TRAM domain-containing protein from Candidatus Hadarchaeia, possibly one domain of it: MKKISEYPGLKVYSDKAKYVGTVDDVLIDDKAGVIVGLAFGRREGKILSIPYKGVMAIGDIVLVRTRKPEGAE

Starting nanobody, numbered sequentially from 1: QVQLQESGGGLVQAGGSLRLSCAASGNISSNTFFGWYRQAPGKEREFVAGISRRTKLYADSVKGRFTISRDNAKNTVYLQMNSLKPEDTAVYYCAALDLDTEETYWGQGTQVTVSS

A model of the two together, with the target as the first chain:
Amino acid sequence: MKKISEYPGLKVYSDKAKYVGTVDDVLIDDKAGVIVGLAFGRREGKILSIPYKGVMAIGDIVLVRTRKPEGAE
Amino acid sequence: QVQLQESGGGLVQAGGSLRLSCAASGNISSNTFFGWYRQAPGKEREFVAGISRRTKLYADSVKGRFTISRDNAKNTVYLQMNSLKPEDTAVYYCAALDLDTEETYWGQGTQVTVSS
């Protein structure tokens, strides 16, 4: 079990051991009460994030599945 | 600087077991995630198992068959591989992910071959 407050700061790595980013926030669907994404950066005006369904595992790191150029997931 | 040396690979029949070792040396941060990755011929490298101070992670394809562990006194990470299948045939790489610097260090790999 992990508190939402423990998510910021977690390093995100792909399943190829590539550093993807560091979590800075958790995105939720407040109607459904579920996590939908992890935010890990920003550019001017937009939040960089990954869909939560792409998360393979969470521990001291967040392990994510590598997305392919086509046929994501 | 971190150096990693894998050992323990070899040829084994399906259903058999092997234990891989990854000896780590150099300036190893306490905030390091150690992982095993594998690459079969013609395929992309994939995550197998990982260990940090508080957690162990496993790829779904190896859960229940492989166990990762660490001997802190020896700075050595182990992968116990049981119930081996031909599809486990690959070069197995140890990696150290320094979570403070985001640097990744790799070993040179050890071949595991599972025959039927």
């Amino acid at each position: 079990m992990k508190k939402i407050s423990e998510y910021p700061g977690l390093k995100v790595y792909s399943d190829k051991a590539k550093y993807v980013g560091t979590v800075d926030d958790v995105l939720i669907d407040d109607k459904a009460g579920v996590i939908v994404g992890l935010a890990f950066g920003r550019r001017e005006g937009k939040i960089l994030s990954i869909p939560y369904k792409g998360v393979m595992a969470i521990g001291d790191i967040v392990l994510v599945r590598t997305r392919k150029p086509e046929g994501a997931e | 600087q971190v150096q990693l040396q894998e050992s323990g690979g070899g040829l084994v029949q399906a259903g058999g077991s092997l234990r891989l070792s990854c000896a780590a040396s150099g300036n190893i941060s306490s905030n390091t995630f150690f992982g095993w990755y594998r690459q079969a011929p013609g395929k992309e490298r994939e995550f197998v198992a990982g260990i940090s101070r508080r957690t162990k992670l496993y790829a779904d394809s190896v859960k229940g068959r492989f166990t990762i562990s660490r001997d802190n006194a020896k700075n050595t990470v182990y992968l116990q591989m049981n119930s081996l299948k031909p599809e486990d045939t690959a070069v197995y790489y140890c990696a150290a992910l320094d979570l403070d610097t985001e640097e990744t260090y790799w070993g040179q790999g050890t071949q595991v071959t599972v025959s039927s």

No measured affinities lie behind anything on this page: the structures and the binding outcomes are all computed predictions.

### Step 1: L99Y

Leu99 sits in CDR3 of the starting design, which is the first incumbent. Its side chain rests against the target's Lys11, Tyr13 and Ile61, and its backbone hydrogen-bonds to Lys11. The mutation swaps a greasy, mid-sized side chain for a larger aromatic one with a hydroxyl.

Taken alone, the L99Y variant is predicted to bind the target less tightly than the incumbent, which stays in place. The model does not settle on a position for Tyr99, so its contacts cannot explain the loss. Tyrosine's extra bulk may be hard to fit here.

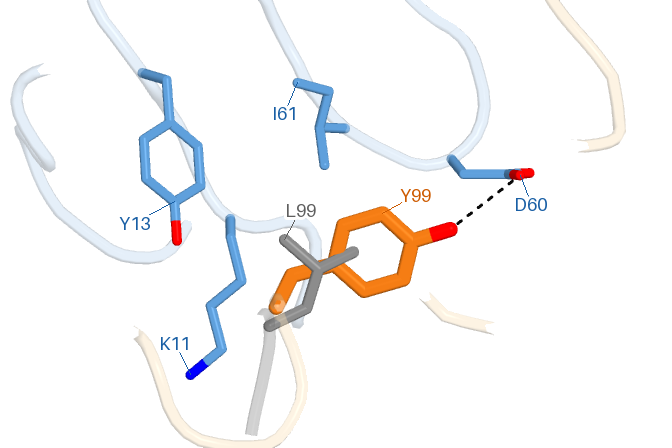
Close-up of L99Y, with the old side chain in gray, the new one in orange and the target's Lys11, Tyr13, Asp60 and Ile61 in blue. Each close-up shows one of several predicted models, with close polar atoms joined by dashes; the text goes by what most predictions agree on, which may be fewer bonds.

### Step 2: L57Y

Leu57 lies in CDR2 and touches only the target's Ala57. Tyrosine at this position is longer, aromatic and able to hydrogen-bond.

The predicted annotation for L57Y is affinity-enhancing, and the variant becomes the incumbent. Tyr57 keeps Ala57, reaches Gly59 and Ile61 as well, and its side chain hydrogen-bonds to the backbone of Asp60 and Ile61. In CDR3, binder Leu97 gains contact with Ala17, while Leu99 no longer rests against Lys11. The likely reason for the gain is that tyrosine combines a broad nonpolar face with a polar tip, which suits a stretch offering both small side chains and exposed backbone.

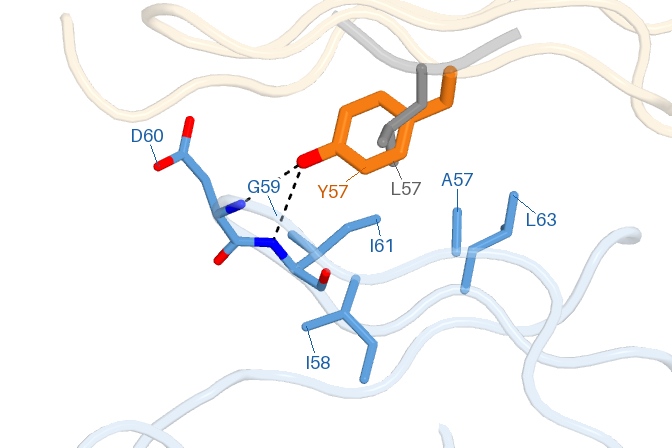
Close-up of L57Y with the target's Ala57, Ile58, Gly59, Asp60, Ile61 and Leu63.

### Step 3: F33W and T104S

Phe33, in CDR1, sits against the target's Ile61. Thr104, in CDR3, makes only marginal contact with Ala17. One mutation enlarges an aromatic ring; the other trims a methyl group.

The predicted affinity of the double variant, set against the incumbent, comes out far behind, so the incumbent stays. Neither new side chain is placed with confidence, and the contacts therefore offer no explanation. Nor can this pair alone show which mutation is responsible.

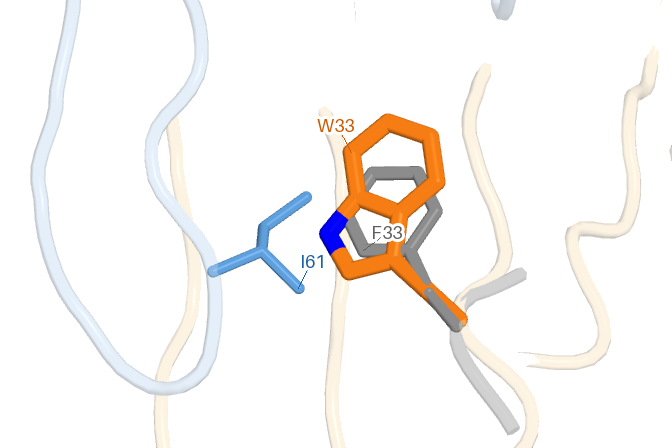
Close-up of F33W with the target's Ile61.

### Step 4: F33W

Here the CDR1 mutation is made by itself on the same incumbent. Phe33 still starts out against the target's Ile61, and tryptophan offers a wider aromatic surface.

For this binder, F33W is predicted to hinder binding badly, and the incumbent is kept. Trp33 retains the contact with Ile61, and binder Glu102 even gains a hydrogen bond to the target's Tyr19. The listed contacts do not account for so large a loss; the bigger ring may simply be a strain to accommodate in this context.

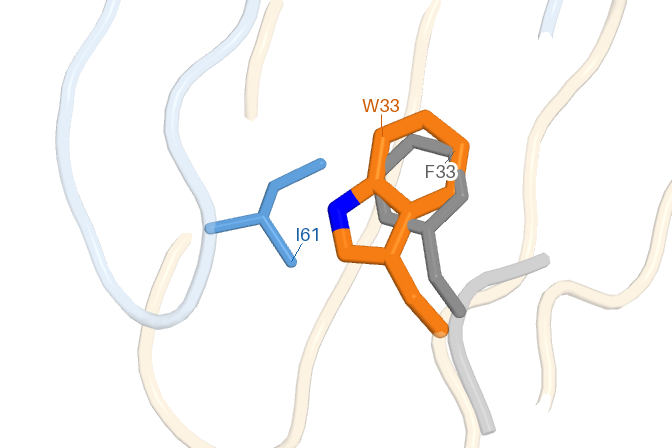
Close-up of F33W alone with the target's Ile61.

### Step 5: F33W and L97I

The same CDR1 mutation is now joined by one in CDR3. Leu97 touches the target's Tyr13 and Ala17, and isoleucine is a similarly sized, nonpolar replacement with a different branching pattern.

In comparison to the incumbent, the binder carrying F33W and L97I shows a large predicted loss of affinity for the target, and it is not carried forward. Both new side chains are modelled without a dependable position. Since F33W alone gave a loss of similar size, this result says little about isoleucine at 97.

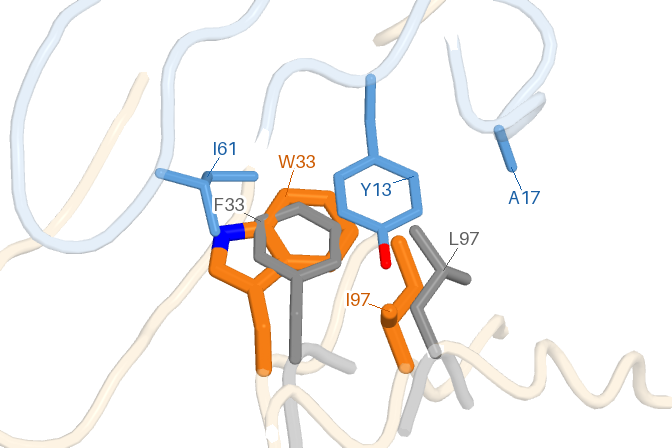
Close-up of F33W and L97I with the target's Tyr13, Ala17 and Ile61.

### Step 6: R53P and Y57H

Both mutations fall in CDR2. The backbone of Arg53 hydrogen-bonds to the target's Asp60. Tyr57 covers Ala57, Gly59 and Ile61, and its side chain bonds to the backbone of Asp60 and Ile61.

With R53P and Y57H in place, the target is predicted to be engaged much worse than by the incumbent, which remains. Pro53 rests against Asp60 without the hydrogen bond, and His57 keeps only Ala57. Binder Arg54 gains contact with Asp60. Histidine's smaller ring probably cannot cover what tyrosine did, but the proline may contribute too, and the two effects are not separated.

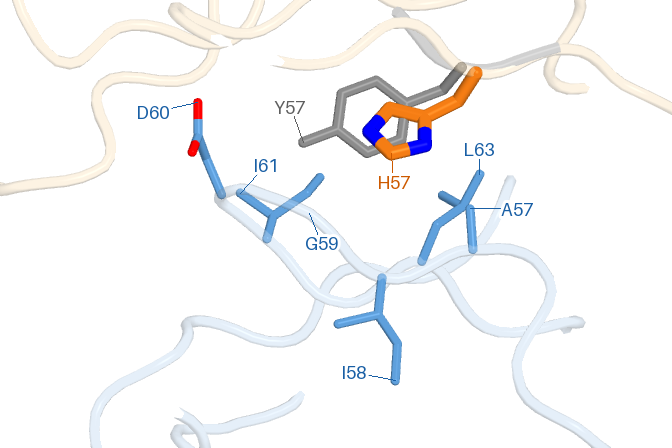
Close-up of Y57H with the target's Ala57, Ile58, Gly59, Asp60, Ile61 and Leu63.

### Step 7: T55S and L99F

Thr55, in CDR2, leans on the target's Gly59. Leu99, in CDR3, contacts Tyr13 and Ile61 and keeps its backbone hydrogen bond to Lys11. The pair makes one side chain smaller and the other larger and aromatic.

Taken together, T55S and L99F are predicted to bind the target far less tightly than the incumbent, which stays. Ser55 hydrogen-bonds to Asp60, both side chain and backbone. Phe99 touches Lys11, Tyr13 and Ile61, but its backbone bond to Lys11 is gone. So are the Phe47 backbone bond to Asp15 and the salt bridge from Glu102 to Lys11. A bulky ring at 99 may disturb the surrounding contacts, although T55S could share the blame.

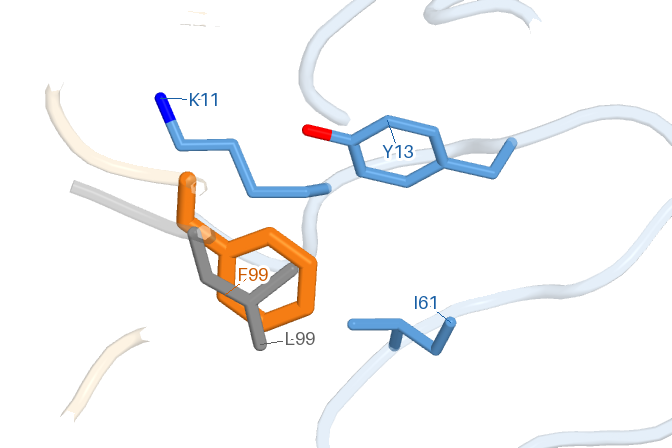
Close-up of L99F with the target's Lys11, Tyr13 and Ile61.

### Step 8: S29D, F33W and T55D

Ser29, in CDR1, has no steady contact with the target. Phe33 sits on Ile61 and Thr55 on Gly59. Two of these mutations introduce negative charge, and the third enlarges a ring.

The predicted annotation for S29D, F33W and T55D is affinity-reducing, and the incumbent holds. Asp29 still touches nothing steadily, and Trp33 stays on Ile61. Asp55 keeps Gly59 and hydrogen-bonds to the backbone of Asp60, but brings its negative charge close to that residue's own. F33W alone did worse against this same incumbent, so its companions may soften the cost; which one does so is unresolved.

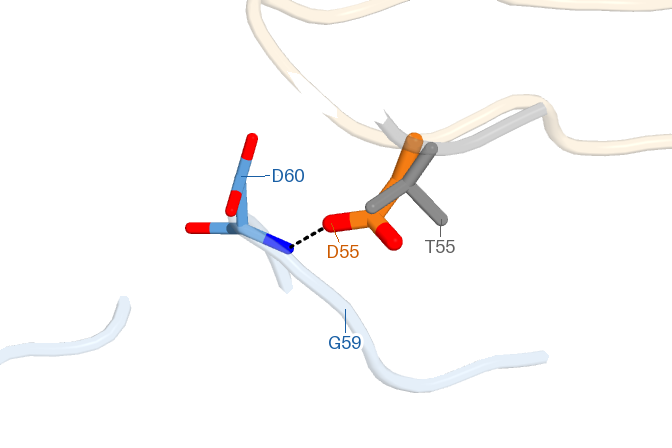
Close-up of T55D with the target's Gly59 and Asp60.

### Step 9: L97I and L99A

Both mutations are in CDR3. Leu97 contacts the target's Tyr13 and Ala17; Leu99 contacts Tyr13 and Ile61, with a backbone bond to Lys11. One change reshapes a nonpolar side chain, and the other cuts one down to a methyl group.

The predicted affinity of this double variant, set against the incumbent, comes out ahead, and it takes over as the incumbent. Ile97 now touches Tyr13, Ala17, Lys18 and Tyr19, while Ala99 meets Lys11, Tyr13 and Tyr19. In CDR1, Asn31 gains a backbone bond to Tyr13 and Phe33 also reaches that residue. The Phe47 bond to Asp15 and the Glu102 salt bridge to Lys11 are lost. A smaller residue at 99 may let CDR3 settle closer, but the two mutations are not tested apart.

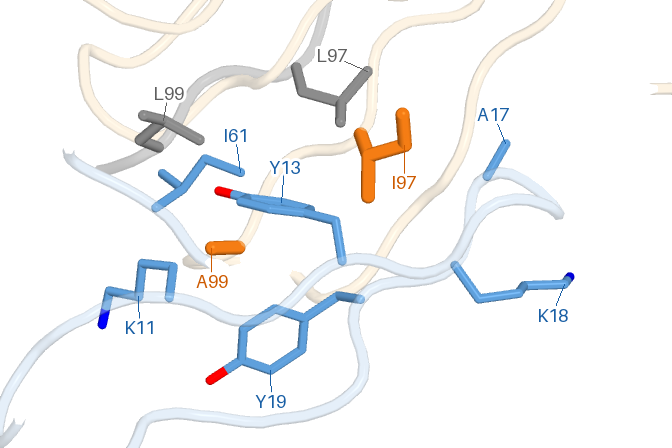
Close-up of L97I and L99A with the target's Lys11, Tyr13, Ala17, Lys18, Tyr19 and Ile61.

### Step 10: F33W

The CDR1 mutation returns on the new incumbent, where Phe33 touches both Tyr13 and Ile61 of the target.

For this binder, F33W is again predicted to hinder binding, and the incumbent stays. Trp33 keeps both contacts and adds Leu63. Elsewhere, however, Tyr57 loses its hydrogen bonds to Asp60, and Arg45 loses its backbone bond to Lys16. The larger ring may gain surface at the expense of these polar contacts.

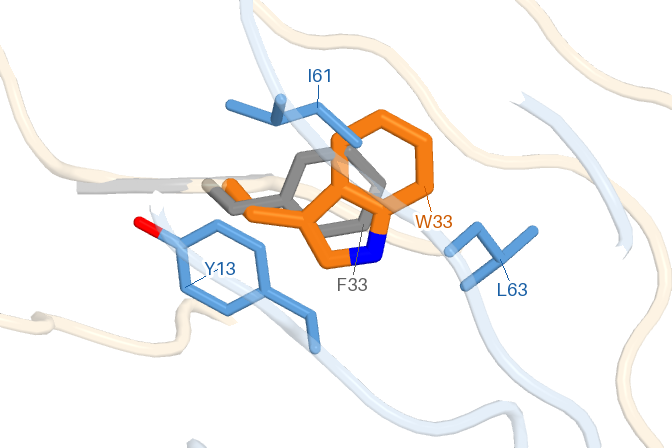
Close-up of F33W with the target's Tyr13, Ile61 and Leu63.

### Step 11: I97Y

Ile97, in CDR3, touches the target's Tyr13, Ala17, Lys18 and Tyr19. Tyrosine is larger, aromatic and partly polar.

In comparison to the incumbent, the binder carrying I97Y shows a large predicted loss of affinity for the target, and it is set aside. Tyr97 holds on to Tyr13 alone, and nearby Thr104 loses Ala17. New contacts from Thr55 to the backbone of Asp60 and from Tyr57 to Leu63 do not make up for this. Tyrosine is probably too bulky for the space that isoleucine fills.

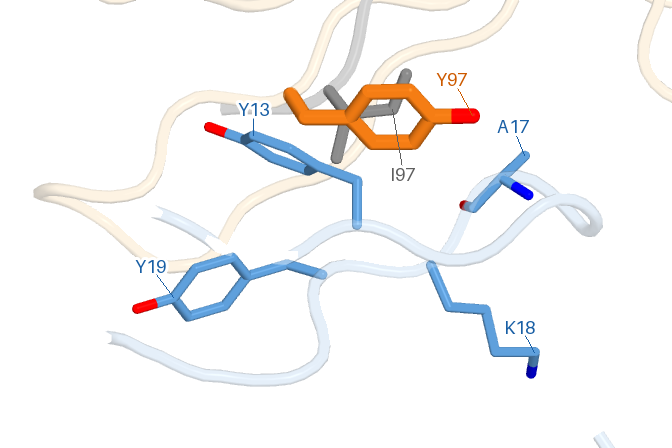
Close-up of I97Y with the target's Tyr13, Ala17, Lys18 and Tyr19.

### Step 12: N31D, F33W and T55D

Asn31, in CDR1, makes a backbone hydrogen bond to the target's Tyr13. Phe33 touches Tyr13 and Ile61. Thr55, in CDR2, contacts Gly59 and hydrogen-bonds to Asp60. Two mutations add negative charge, and one widens a ring.

With N31D, F33W and T55D in place, the target is predicted to be engaged better than by the incumbent, and this variant replaces it. Asp31 has no steady contact, Trp33 keeps both of its partners, and Asp55 holds Gly59 and bonds to the backbone of Asp60 despite the like charge nearby. Ala99 loses Tyr13. The contacts do not explain the gain. Because F33W alone lost against this same incumbent, the benefit seems to depend on one or both companions.

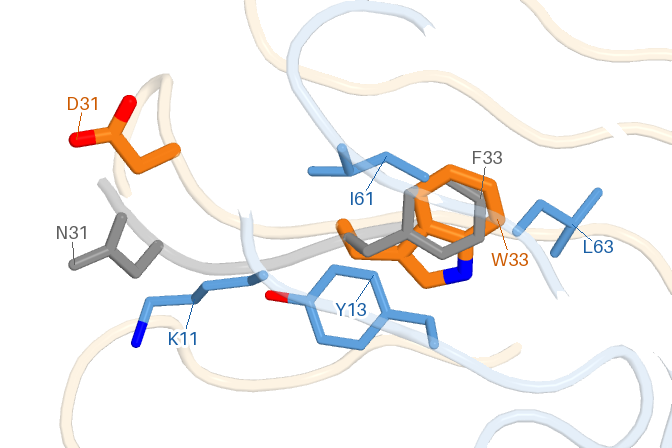
Close-up of N31D and F33W with the target's Lys11, Tyr13, Ile61 and Leu63.

### Step 13: Y57L

Tyr57, in CDR2, covers the target's Ala57, Gly59 and Ile61 and hydrogen-bonds to Asp60 and to the backbone of Ile61. This mutation restores the leucine of the starting design.

Taken alone, the Y57L variant is predicted to bind the target far less tightly than the incumbent, which is retained. Leu57 touches Ala57 and Ile61 but makes no hydrogen bonds. Neighboring Arg53 loses its backbone bond to Asp60, and Arg54 its contact there. The likely reason is that leucine supplies the grease but not the polar group.

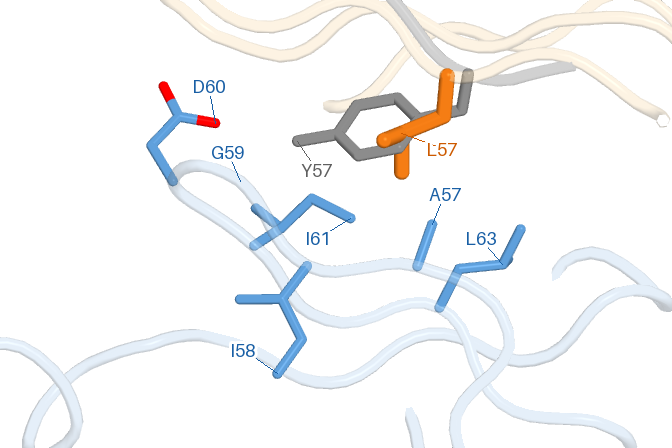
Close-up of Y57L with the target's Ala57, Ile58, Gly59, Asp60, Ile61 and Leu63.

### Step 14: S52G, I97N and E102Q

Ser52, in CDR2, hydrogen-bonds to the target's Asp60 and touches Ile61. In CDR3, Ile97 contacts Tyr13, Ala17 and Lys18, while Glu102 forms a salt bridge with Lys11 and touches Tyr19. The mutations remove a side chain, turn a nonpolar one polar and neutralize a charge.

The predicted annotation for S52G, I97N and E102Q is strongly affinity-reducing, so the incumbent stays. Gly52 has little contact left. Asn97 reaches Tyr13, Tyr19 and the backbone of Ala17, but gives up nonpolar contact with Ala17 and Lys18. Gln102 keeps Tyr19 without the salt bridge. Losing charge pairing and nonpolar contact together plausibly hurts, though no single mutation can be held responsible.

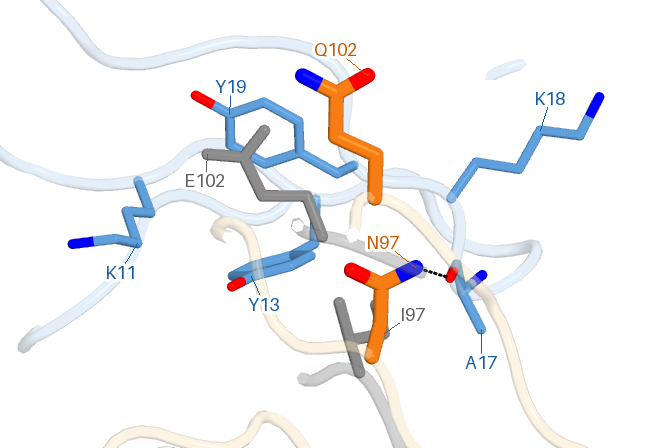
Close-up of I97N and E102Q with the target's Lys11, Tyr13, Ala17, Lys18 and Tyr19.

### Step 15: S52D and R54T

Both mutations are in CDR2, facing the target's Asp60. Ser52 hydrogen-bonds to it and touches Ile61; Arg54 lies against it and makes a backbone bond to it.

The predicted affinity of the S52D and R54T variant, set against the incumbent, comes out behind, and the incumbent stays. Asp52 keeps Ile61 but puts like charge near Asp60. Thr54 hydrogen-bonds to Asp60, while Arg53 and Tyr57 each lose a bond to it. Adding a negative charge and removing a positive one beside an acidic residue is probably unfavorable.

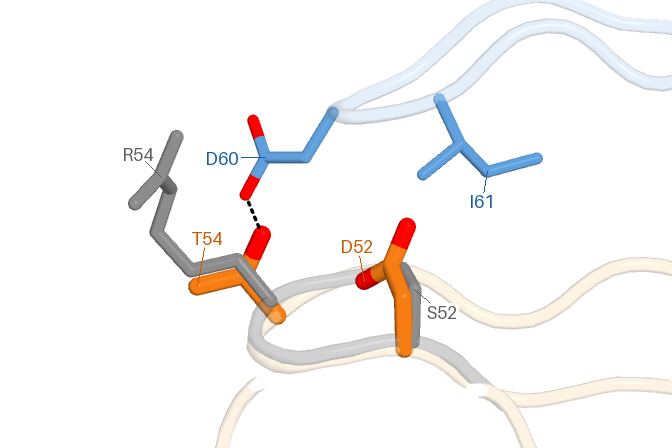
Close-up of S52D and R54T with the target's Asp60 and Ile61.

### Step 16: S52D and D55F

Ser52 again starts with its hydrogen bond to the target's Asp60 and its contact with Ile61. Asp55 touches Gly59 and bonds to the backbone of Asp60, with like charge close by. The pair moves the acidic group from one CDR2 position to another and adds an aromatic ring.

For this binder, S52D with D55F is predicted to be about binding-neutral, so the incumbent is kept. Asp52 bonds to the backbone of Asp60 and Ile61, and Phe55 covers Gly59 and Asp60. Tyr57 gains Leu63 and the backbone of Gly59 but loses its bonds to Asp60 and Ile61. Gains and losses may roughly cancel.

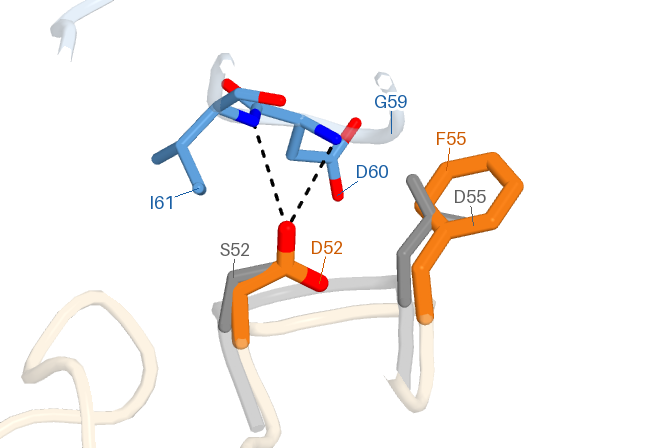
Close-up of S52D and D55F with the target's Gly59, Asp60 and Ile61.

The overall best is the variant from step 12, predicted to bind far better than the starting design. It carries N31D, F33W, T55D, L57Y, L97I and L99A: QVQLQESGGGLVQAGGSLRLSCAASGNISSDTWFGWYRQAPGKEREFVAGISRRDKYYADSVKGRFTISRDNAKNTVYLQMNSLKPEDTAVYYCAAIDADTEETYWGQGTQVTVSS

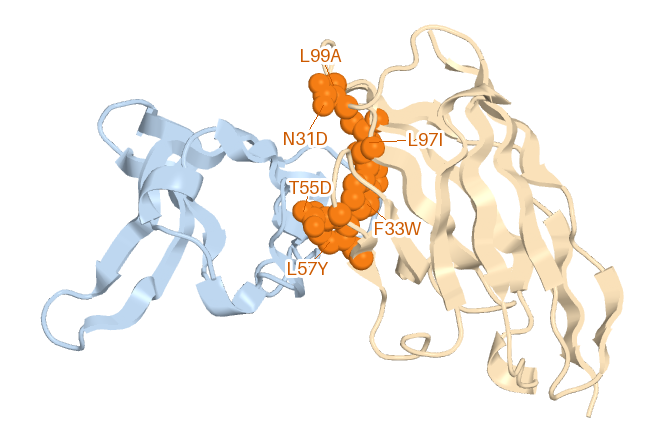
The whole final complex, with the target in pale blue, the binder in pale orange and the side chains that differ from the start as orange spheres.

### What this target wants from a binder

The predictions favor tyrosine at binder position 57 most clearly. It covers the target's Ala57, Gly59 and Ile61 while bonding to the nearby backbone, and going back to leucine costs a great deal. Histidine also fares badly, though only alongside R53P.

In CDR3, they favor a compact nonpolar residue at 97, against Tyr13, Ala17 and Lys18. Tyrosine there is a large setback, and asparagine does poorly in company. At 99, small alanine appears in a winning pair, while tyrosine loses alone and phenylalanine loses alongside T55S. Glu102 is worth keeping for its pairing with Lys11, though its loss was never tested alone.

Around the target's Asp60, the predictions favor hydrogen-bonding groups and the positive charge of Arg54. Extra acid at 52 calls for caution: it loses with R54T and breaks even with D55F. Position 55 is more forgiving, since aspartate appears in both a losing and a winning combination.

Tryptophan at 33 depends on its surroundings. It loses alone on two backgrounds, yet belongs to the best design alongside N31D and T55D. Aromatic contact with Tyr13 and Ile61 is useful, but a larger ring is not an improvement by itself.